Around Tryptophan 18: A Nanobody Meets a Gls24 Family Protein

Start with a tryptophan. W18 of the target sits on a helix, and it is the largest and flattest side chain in the patch that concerns us. Tryptophan is mostly greasy, with a single polar N–H on its ring, so a binder can gain by covering it, provided that the covering side chains have the right size and shape. The same patch has charged and polar residues, an exposed loop near the start of the chain, and a glycine, G22, which offers no side chain at all. The question throughout is which binder residue suits which of these neighbors.

The target is an Asp23/Gls24 family envelope stress response protein from Intrasporangiaceae, and the sequence shown may be one domain of it. The binder is a nanobody, a single antibody domain that usually makes much of its contact through three variable loops, CDR1, CDR2 and CDR3. Its residues are numbered straight along the chain, not by an antibody scheme. The structures here are models, and every change in binding is a prediction that nobody has measured.

Target sequence: MFPSAGSDSADTLVVREWVLVGQLREVVVGIAGVTPTQIVVGLDANQCVSARVHITATYGAVLADAAGTVRDAVGATLVDLLGSDALPEDGVPVDVVIDDITP
Starting nanobody: EVQLQESGGGLVQAGGSLRLSCAASGSTFSKYLAGWYRQAPGKQREVVAVITSRGRAIYVDSVKGRFTISRDNAKNTVYLQMNSLKPEDTAVYYCNVEDLHLGRPGEWGKGTLVTVSS

Here is the predicted structure of the unmutated complex.
Amino acid sequence: MFPSAGSDSADTLVVREWVLVGQLREVVVGIAGVTPTQIVVGLDANQCVSARVHITATYGAVLADAAGTVRDAVGATLVDLLGSDALPEDGVPVDVVIDDITP
Amino acid sequence: EVQLQESGGGLVQAGGSLRLSCAASGSTFSKYLAGWYRQAPGKQREVVAVITSRGRAIYVDSVKGRFTISRDNAKNTVYLQMNSLKPEDTAVYYCNVEDLHLGRPGEWGKGTLVTVSS
Repeated sequence: MFPSAGSDSADTLVVREWVLVGQLREVVVGIAGVTPTQIVVGLDANQCVSARVHITATYGAVLADAAGTVRDAVGATLVDLLGSDALPEDGVPVDVVIDDITP
Repeated sequence: EVQLQESGGGLVQAGGSLRLSCAASGSTFSKYLAGWYRQAPGKQREVVAVITSRGRAIYVDSVKGRFTISRDNAKNTVYLQMNSLKPEDTAVYYCNVEDLHLGRPGEWGKGTLVTVSS
């Protein structure tokens, strides 16, 4: 099945985003010291999956540890959702962006 | 290519239960994300539940604890067990499949009407 002009592909794309982004947001919300502000999942024509996760971190948190914790959790969740059989061993690319630090 | 046929809809009183079935034909069902959607009169189609190729079920908040999605890959079938039905659940229910890894849209089924009377 392929996207075409005028199809219901927009509804289907929203469902894929809902599955991926929704699960990633739940995981990130569960990490102490961070708040997700934006999560973007890329699904490109070369069938590569990637994620960019924007967070706000609490002042006093070790920023490298917070970003690393988020990246690892998001990557593990994507492997779980997509199936380890279907993904390269080196995992899905995940970028973490710290947009702000709050008290 | 996958063709879909929903069944199991009907009229039921609030608090009752129904089980919807979606039979898929044509291709390998087991690799697809499968989902149930609904469209109430005058509203846009909305997702209800999805189940990944590996069996992970995900629900919208309004149906959590009441609906259960499941799949039988040997029969190319996805199910929606609907318990504790409410009048707000009245809609035409559709199933769909898609390839989560490739981002390709699935094709819609024809739908099955569920009417929940108060």

The starting nanobody had no pose that the modelling could settle on, so at the outset we could not say what any of its side chains touched. Each step below made one replacement in the running best, which at first was this starting sequence.

The first step was L100G, in the middle of CDR3. It took away a greasy leucine side chain and left only a hydrogen. What L100 touched was unknown, for want of a reliable pose. Computed binding went down, and L100 stayed. The glycine version had no dependable pose either, so contacts cannot explain the drop. The loss of a greasy side chain is a possible cause, but no more than that.

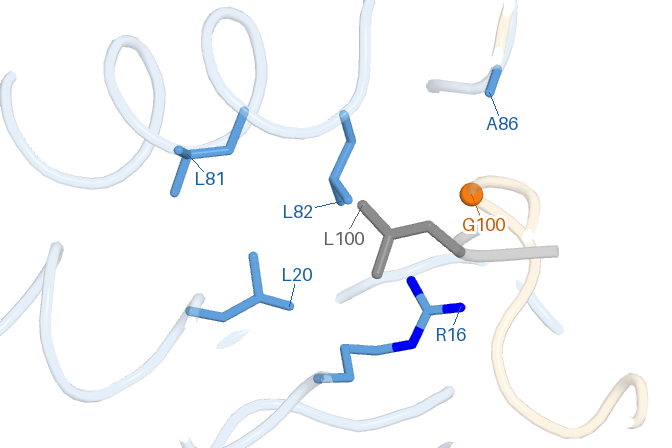
Close-up of L100G, with the old side chain in gray, the new one in orange, and the target's R16, L20, L81, L82 and A86 in blue. Throughout, dashed lines are the polar contacts of just the one model drawn; the text counts only contacts that most of the models share.

The next step moved to CDR2 with I58M. Both side chains are greasy, but isoleucine branches close to the backbone, while methionine is longer, unbranched and flexible. Again, the old residue's contacts were unknown. Computed binding went up by a large margin, and M58 joined the running best. Now there was a pose to read: M58 lay against the target's W18, V19, G22 and Q23. A slim, flexible side chain probably suits a surface that pairs a broad ring with a bare glycine.

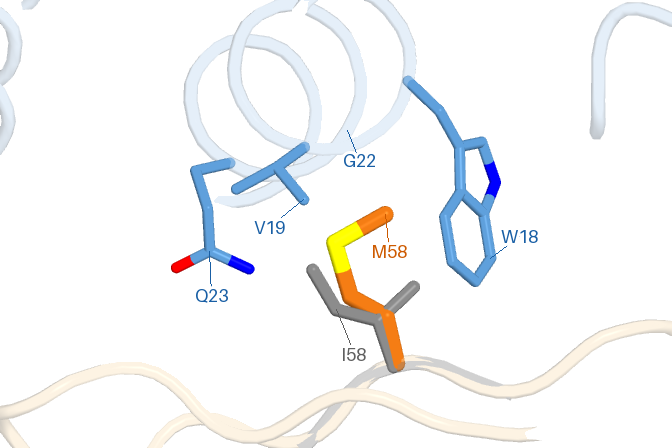
Close-up of I58M, with the old binder laid onto the new pose and the target's W18, V19, G22 and Q23 drawn.

With a pose in hand, the third step returned to CDR3 for G103A, which adds just one methyl group. G103 had only grazed the target's T12. Computed binding went down, so the glycine was kept. The new alanine did gain a contact, resting against the target's R16. Elsewhere, though, the binder's V60 came away from W18, and the side chain of R104 lost its hydrogen bond to the backbone of the target's A10. The extra methyl may have disturbed its neighbor R104, at a cost its own contact did not repay.

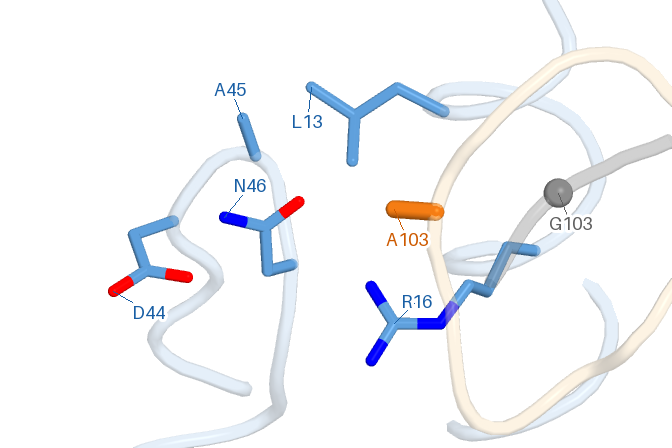
Close-up of G103A, with the old binder laid onto the new pose and the target's L13, R16, D44, A45 and N46 drawn.

Step four was A57T, beside M58 in CDR2. It exchanged a small methyl side chain for a slightly larger one with a hydroxyl. A57 had made no lasting contact with the target. Computed binding went up, and T57 was carried forward. Yet the threonine itself only brushed Q23. The clearer change was in CDR3, where the side chain of H101 gained a hydrogen bond to the backbone of the target's Q47. How a change at 57 would bring that about is not something the contacts show.

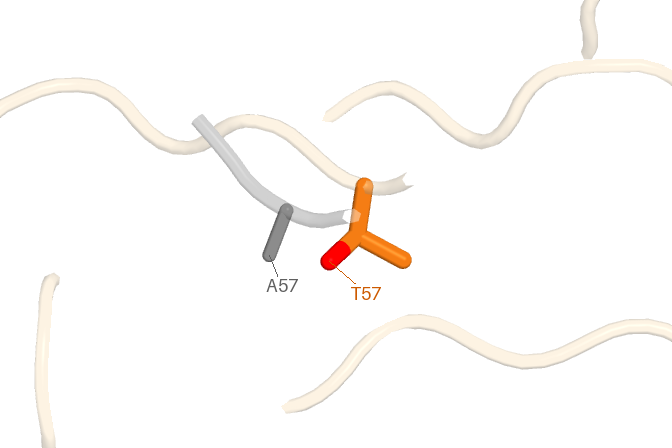
Close-up of A57T, where no target residue is close enough to be drawn.

Next door again, step five tried Y59V, giving up an aromatic ring and its hydroxyl for a small greasy side chain. Y59 had touched W18 only lightly. Computed binding stayed level, and Y59 was retained. V59 touched W18 just as lightly, which fits a position at the margin of the interface, where the side chain has little to win or lose.

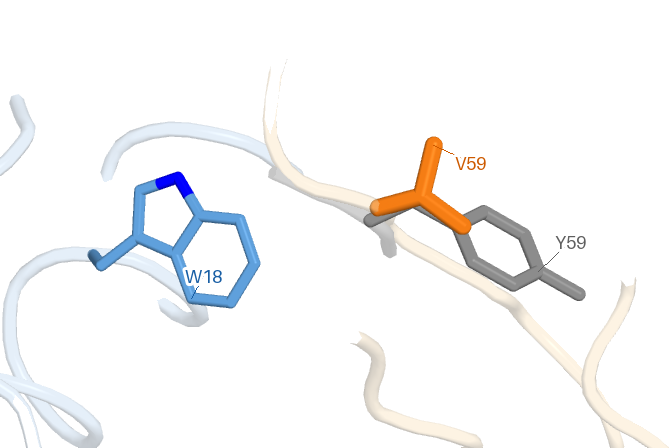
Close-up of Y59V, with the target's W18 drawn.

Step six put the original residue back at 58, as M58I, now in the company of T57. M58 was still lying against W18, V19, G22 and Q23. Computed binding went down sharply, and methionine held its place. The isoleucine version had no trustworthy pose, so we cannot list which contacts it kept. The result agrees with the earlier exchange: being greasy is not enough here, and the shorter, branched side chain is probably the poorer shape.

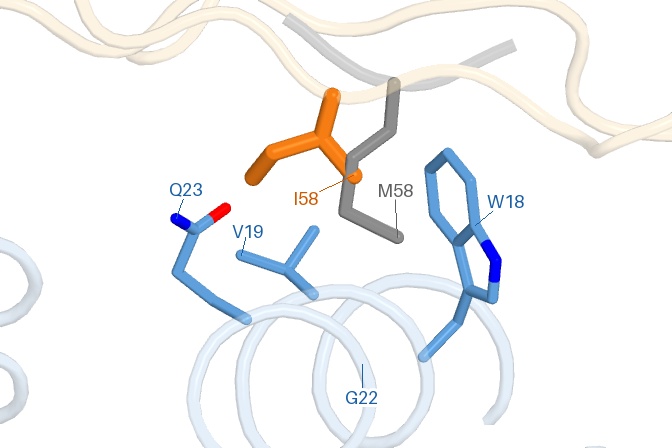
Close-up of M58I, with the target's W18, V19, G22 and Q23 drawn.

Step seven stayed at the same position with M58F. Phenylalanine is also large and greasy, and an aromatic ring might seem a natural partner for W18. The methionine it replaced had the same four neighbors as before. Computed binding went down sharply once more, and M58 remained. This version, too, lacked a reliable pose. A stiff, flat ring may simply adapt less well to this surface than a flexible chain.

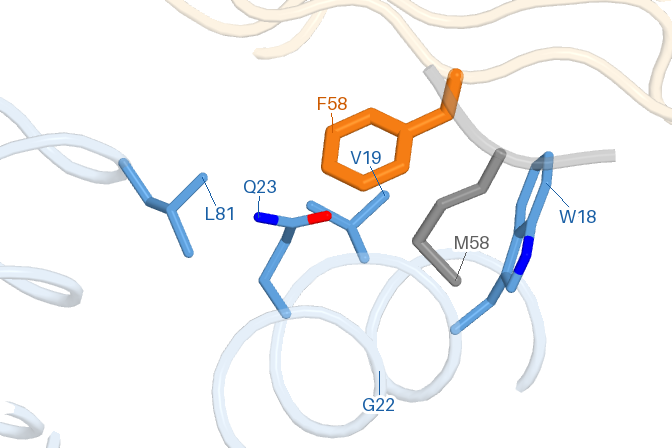
Close-up of M58F, with the target's W18, V19, G22, Q23 and L81 drawn.

Step eight was R56Y, still in CDR2, trading a positive charge for an aromatic ring with a hydroxyl. R56 lay along Q23 and formed a salt bridge with the target's D80. Computed binding went down, and the arginine stayed. Y56 was hardly idle: it lay against G22, Q23 and E26, and its side chain made a hydrogen bond to the backbone of G22. But the whole pose shifted. M58 lost its contact with Q23, V60 left W18, and the backbone of L100 lost its hydrogen bond to R16. The likely reason is charge, since tyrosine cannot replace a salt bridge to an aspartate.

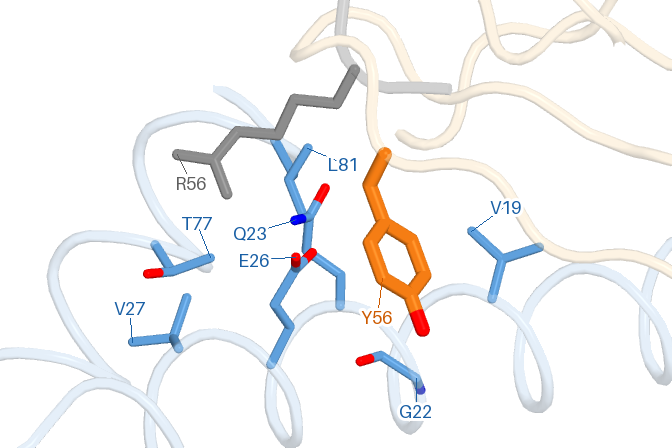
Close-up of R56Y, with the target's V19, G22, Q23, E26, V27, T77 and L81 drawn.

Step nine went back to the center of CDR3 with L100Y, which is bulkier, aromatic and partly polar. By now the role of L100 was visible. Its side chain lay against R16, V19 and L81, and its backbone made a hydrogen bond to R16. Computed binding went down sharply, and L100 was kept. Y100 reached R16, L81 and L82, but the backbone bond to R16 was gone, and so was the R104 bond to the backbone of A10. H101 also turned from Q47 to the backbone of L82. The larger ring probably could not fit without disturbing the rest of the loop.

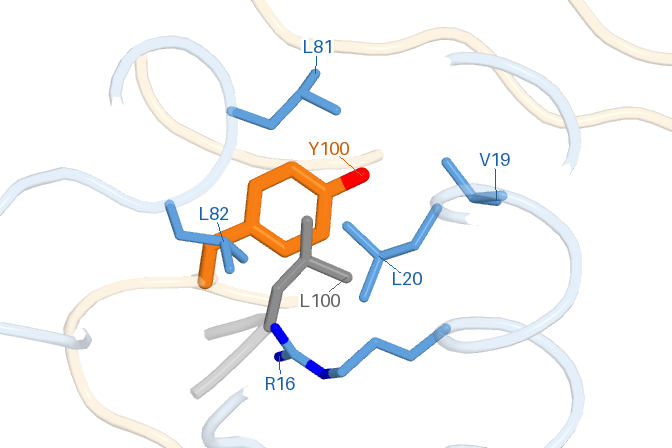
Close-up of L100Y, with the target's R16, V19, L20, L81 and L82 drawn.

Two residues along, step ten tested L102Q, a greasy side chain for a polar one of similar length. L102 had made only slight contact with Q47. Computed binding was unchanged, and L102 stayed. Q102 had no lasting contact with the target. With so little resting on this side chain, its polarity seems to matter little.

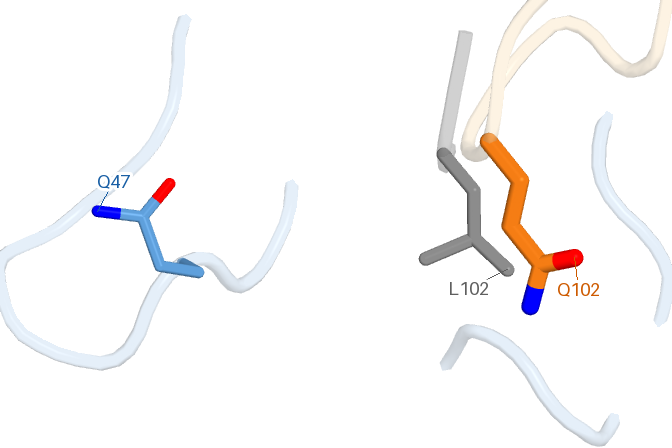
Close-up of L102Q, with the target's Q47 drawn.

Step eleven was L100V, a far gentler change than tyrosine: still greasy, but shorter. The leucine had the contacts just described, with R16, V19 and L81. Computed binding nevertheless went down sharply, and L100 remained. V100 kept the backbone hydrogen bond to R16, but its side chain now met only L82. The pose shifted, H101 let go of Q47, and R104 lost the backbone of A10. Valine is probably too short to fill the space that leucine fills.

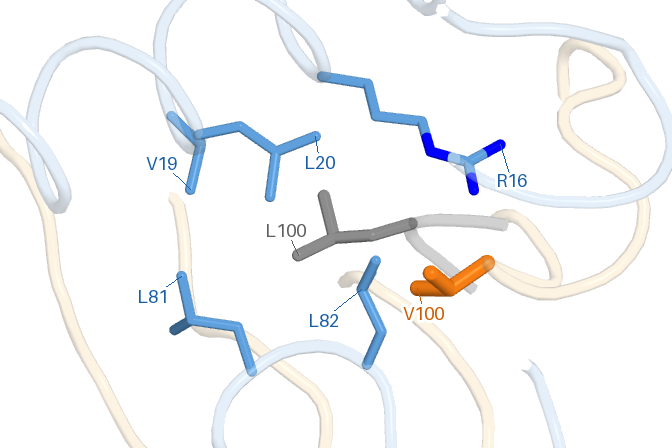
Close-up of L100V, with the target's R16, V19, L20, L81 and L82 drawn.

Step twelve was R54S in CDR2, replacing a long, positively charged side chain with a short, neutral one. R54 lay against D80 and formed a salt bridge with it, as R56 did. Computed binding went up, and S54 entered the running best. The serine made a hydrogen bond to D80, while R56 kept its salt bridge there and gained a hydrogen bond to Q23. One arginine may be enough for this aspartate, and removing a second positive charge nearby could ease repulsion between the two.

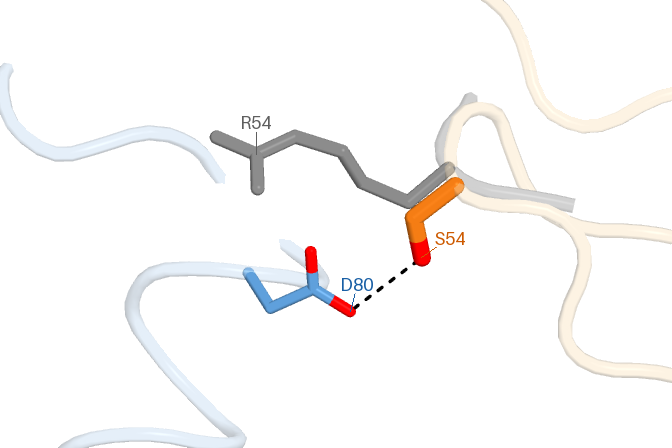
Close-up of R54S, with the target's D80 drawn.

With S54 in place, step thirteen tried M58F a second time. M58 still covered W18, V19, G22 and Q23. Computed binding again went down sharply, and the methionine stayed. This time there was a pose to inspect. F58 lay against W18, V19, Q23 and L81, but no longer G22. The binder had shifted, S54 had lost its hydrogen bond to D80, and Y37 and R45 had both left A10. So the ring could cover the tryptophan, but apparently only by moving the binder off other contacts.

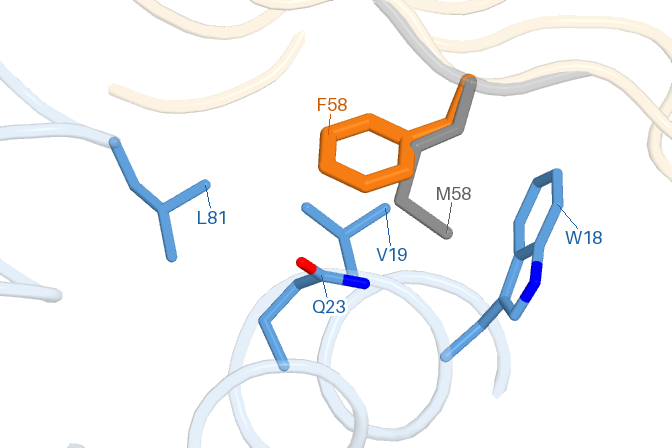
Close-up of M58F, with the old binder laid onto the new pose and the target's W18, V19, Q23 and L81 drawn.

Step fourteen likewise repeated G103A on the newer background. G103 still just skimmed T12. Computed binding went down, as it had before, and the glycine stayed. A103 made only a faint contact with R16. R104 lost its hydrogen bonds to T12 and to the backbone of A10, and the binder's W108 came away from A10. As in the earlier attempt, even one methyl at 103 seems to unsettle R104.

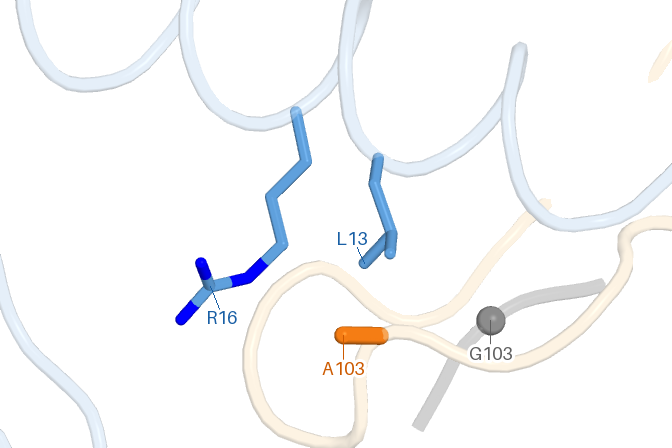
Close-up of G103A, with the old binder laid onto the new pose and the target's L13 and R16 drawn.

Step fifteen was V50S, at the start of CDR2, where a greasy side chain gave way to a small polar one. V50 lay against W18. Computed binding went down sharply, and V50 was retained. No reliable pose came with the serine, so its contacts are unknown. Still, a small hydroxyl is a poor substitute for a greasy side chain against a tryptophan.

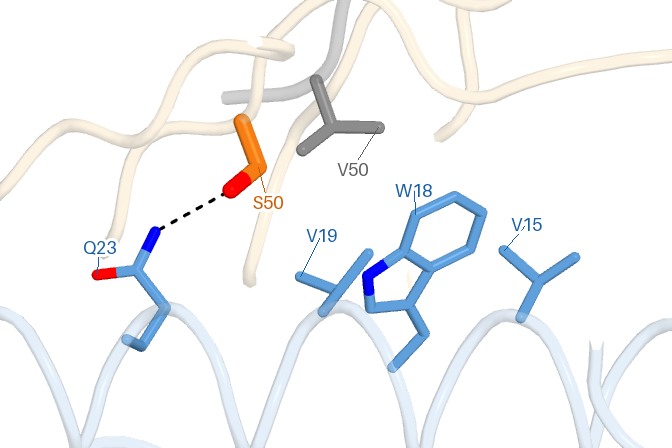
Close-up of V50S, with the target's V15, W18, V19 and Q23 drawn.

Step sixteen was L100F, aromatic like tyrosine but without the hydroxyl. L100 still touched R16, V19 and L81, and its backbone still bonded to R16. Computed binding went down sharply, and the leucine stayed. F100 actually spread wider, over R16, V19, L20, L81 and L82. But its backbone bond to R16 was lost, as was the R104 bond to the backbone of A10, and Y37 and R45 left A10 too. The ring's bulk probably gained local contact at the expense of the surrounding fit.

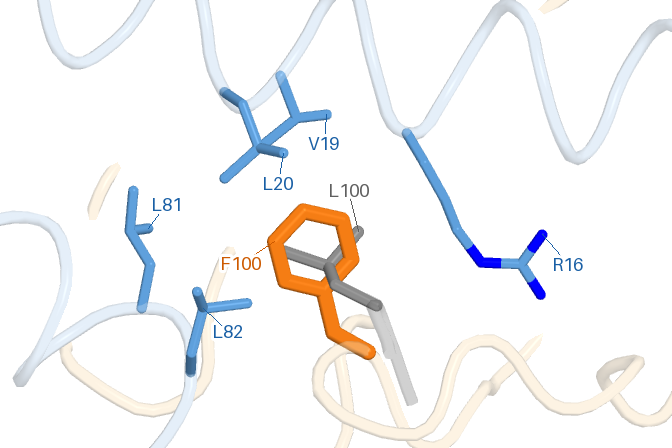
Close-up of L100F, with the target's R16, V19, L20, L81 and L82 drawn.

That was the last step. The overall best is the running best from step twelve, which carries I58M, A57T and R54S, and its computed binding is far above that of the starting nanobody.

Final nanobody: EVQLQESGGGLVQAGGSLRLSCAASGSTFSKYLAGWYRQAPGKQREVVAVITSSGRTMYVDSVKGRFTISRDNAKNTVYLQMNSLKPEDTAVYYCNVEDLHLGRPGEWGKGTLVTVSS

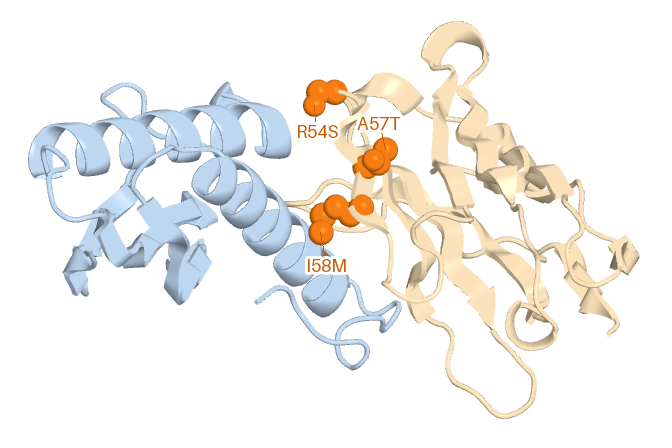
The whole final complex, with the target in pale blue, the binder in pale orange, and the side chains that differ from the start as orange spheres.

What, then, does this target want from a binder? Around W18, the predictions favor greasy side chains of particular shapes. At 58 that means a long, flexible methionine, with isoleucine and phenylalanine both predicted to be much poorer. At 50, valine is favored over serine. At 100, the predictions favor leucine: glycine, valine, tyrosine and phenylalanine all lowered computed binding, though the glycine was tried only before there was a pose to read.

At D80, they favor one positive charge, from R56, with a small polar serine at 54 beside it. Tyrosine at 56 did worse, though it was tried only while R54 was still present. At 103 they favor glycine, which appears to leave R104 free to bond with T12 and the backbone of A10. Threonine at 57 is favored over alanine, for reasons that remain unclear. Positions 59 and 102 look tolerant of the single change tried at each.

Some of the final model's contacts were never tested by replacement. Y37, R45 and W108 meet A10, and E46 sits near D8, where two negative charges may be a weakness. The main thing to avoid, on these predictions, is judging a side chain by its own contacts alone. F100 and Y56 both touched plenty of the target, yet computed binding went down as contacts elsewhere were lost.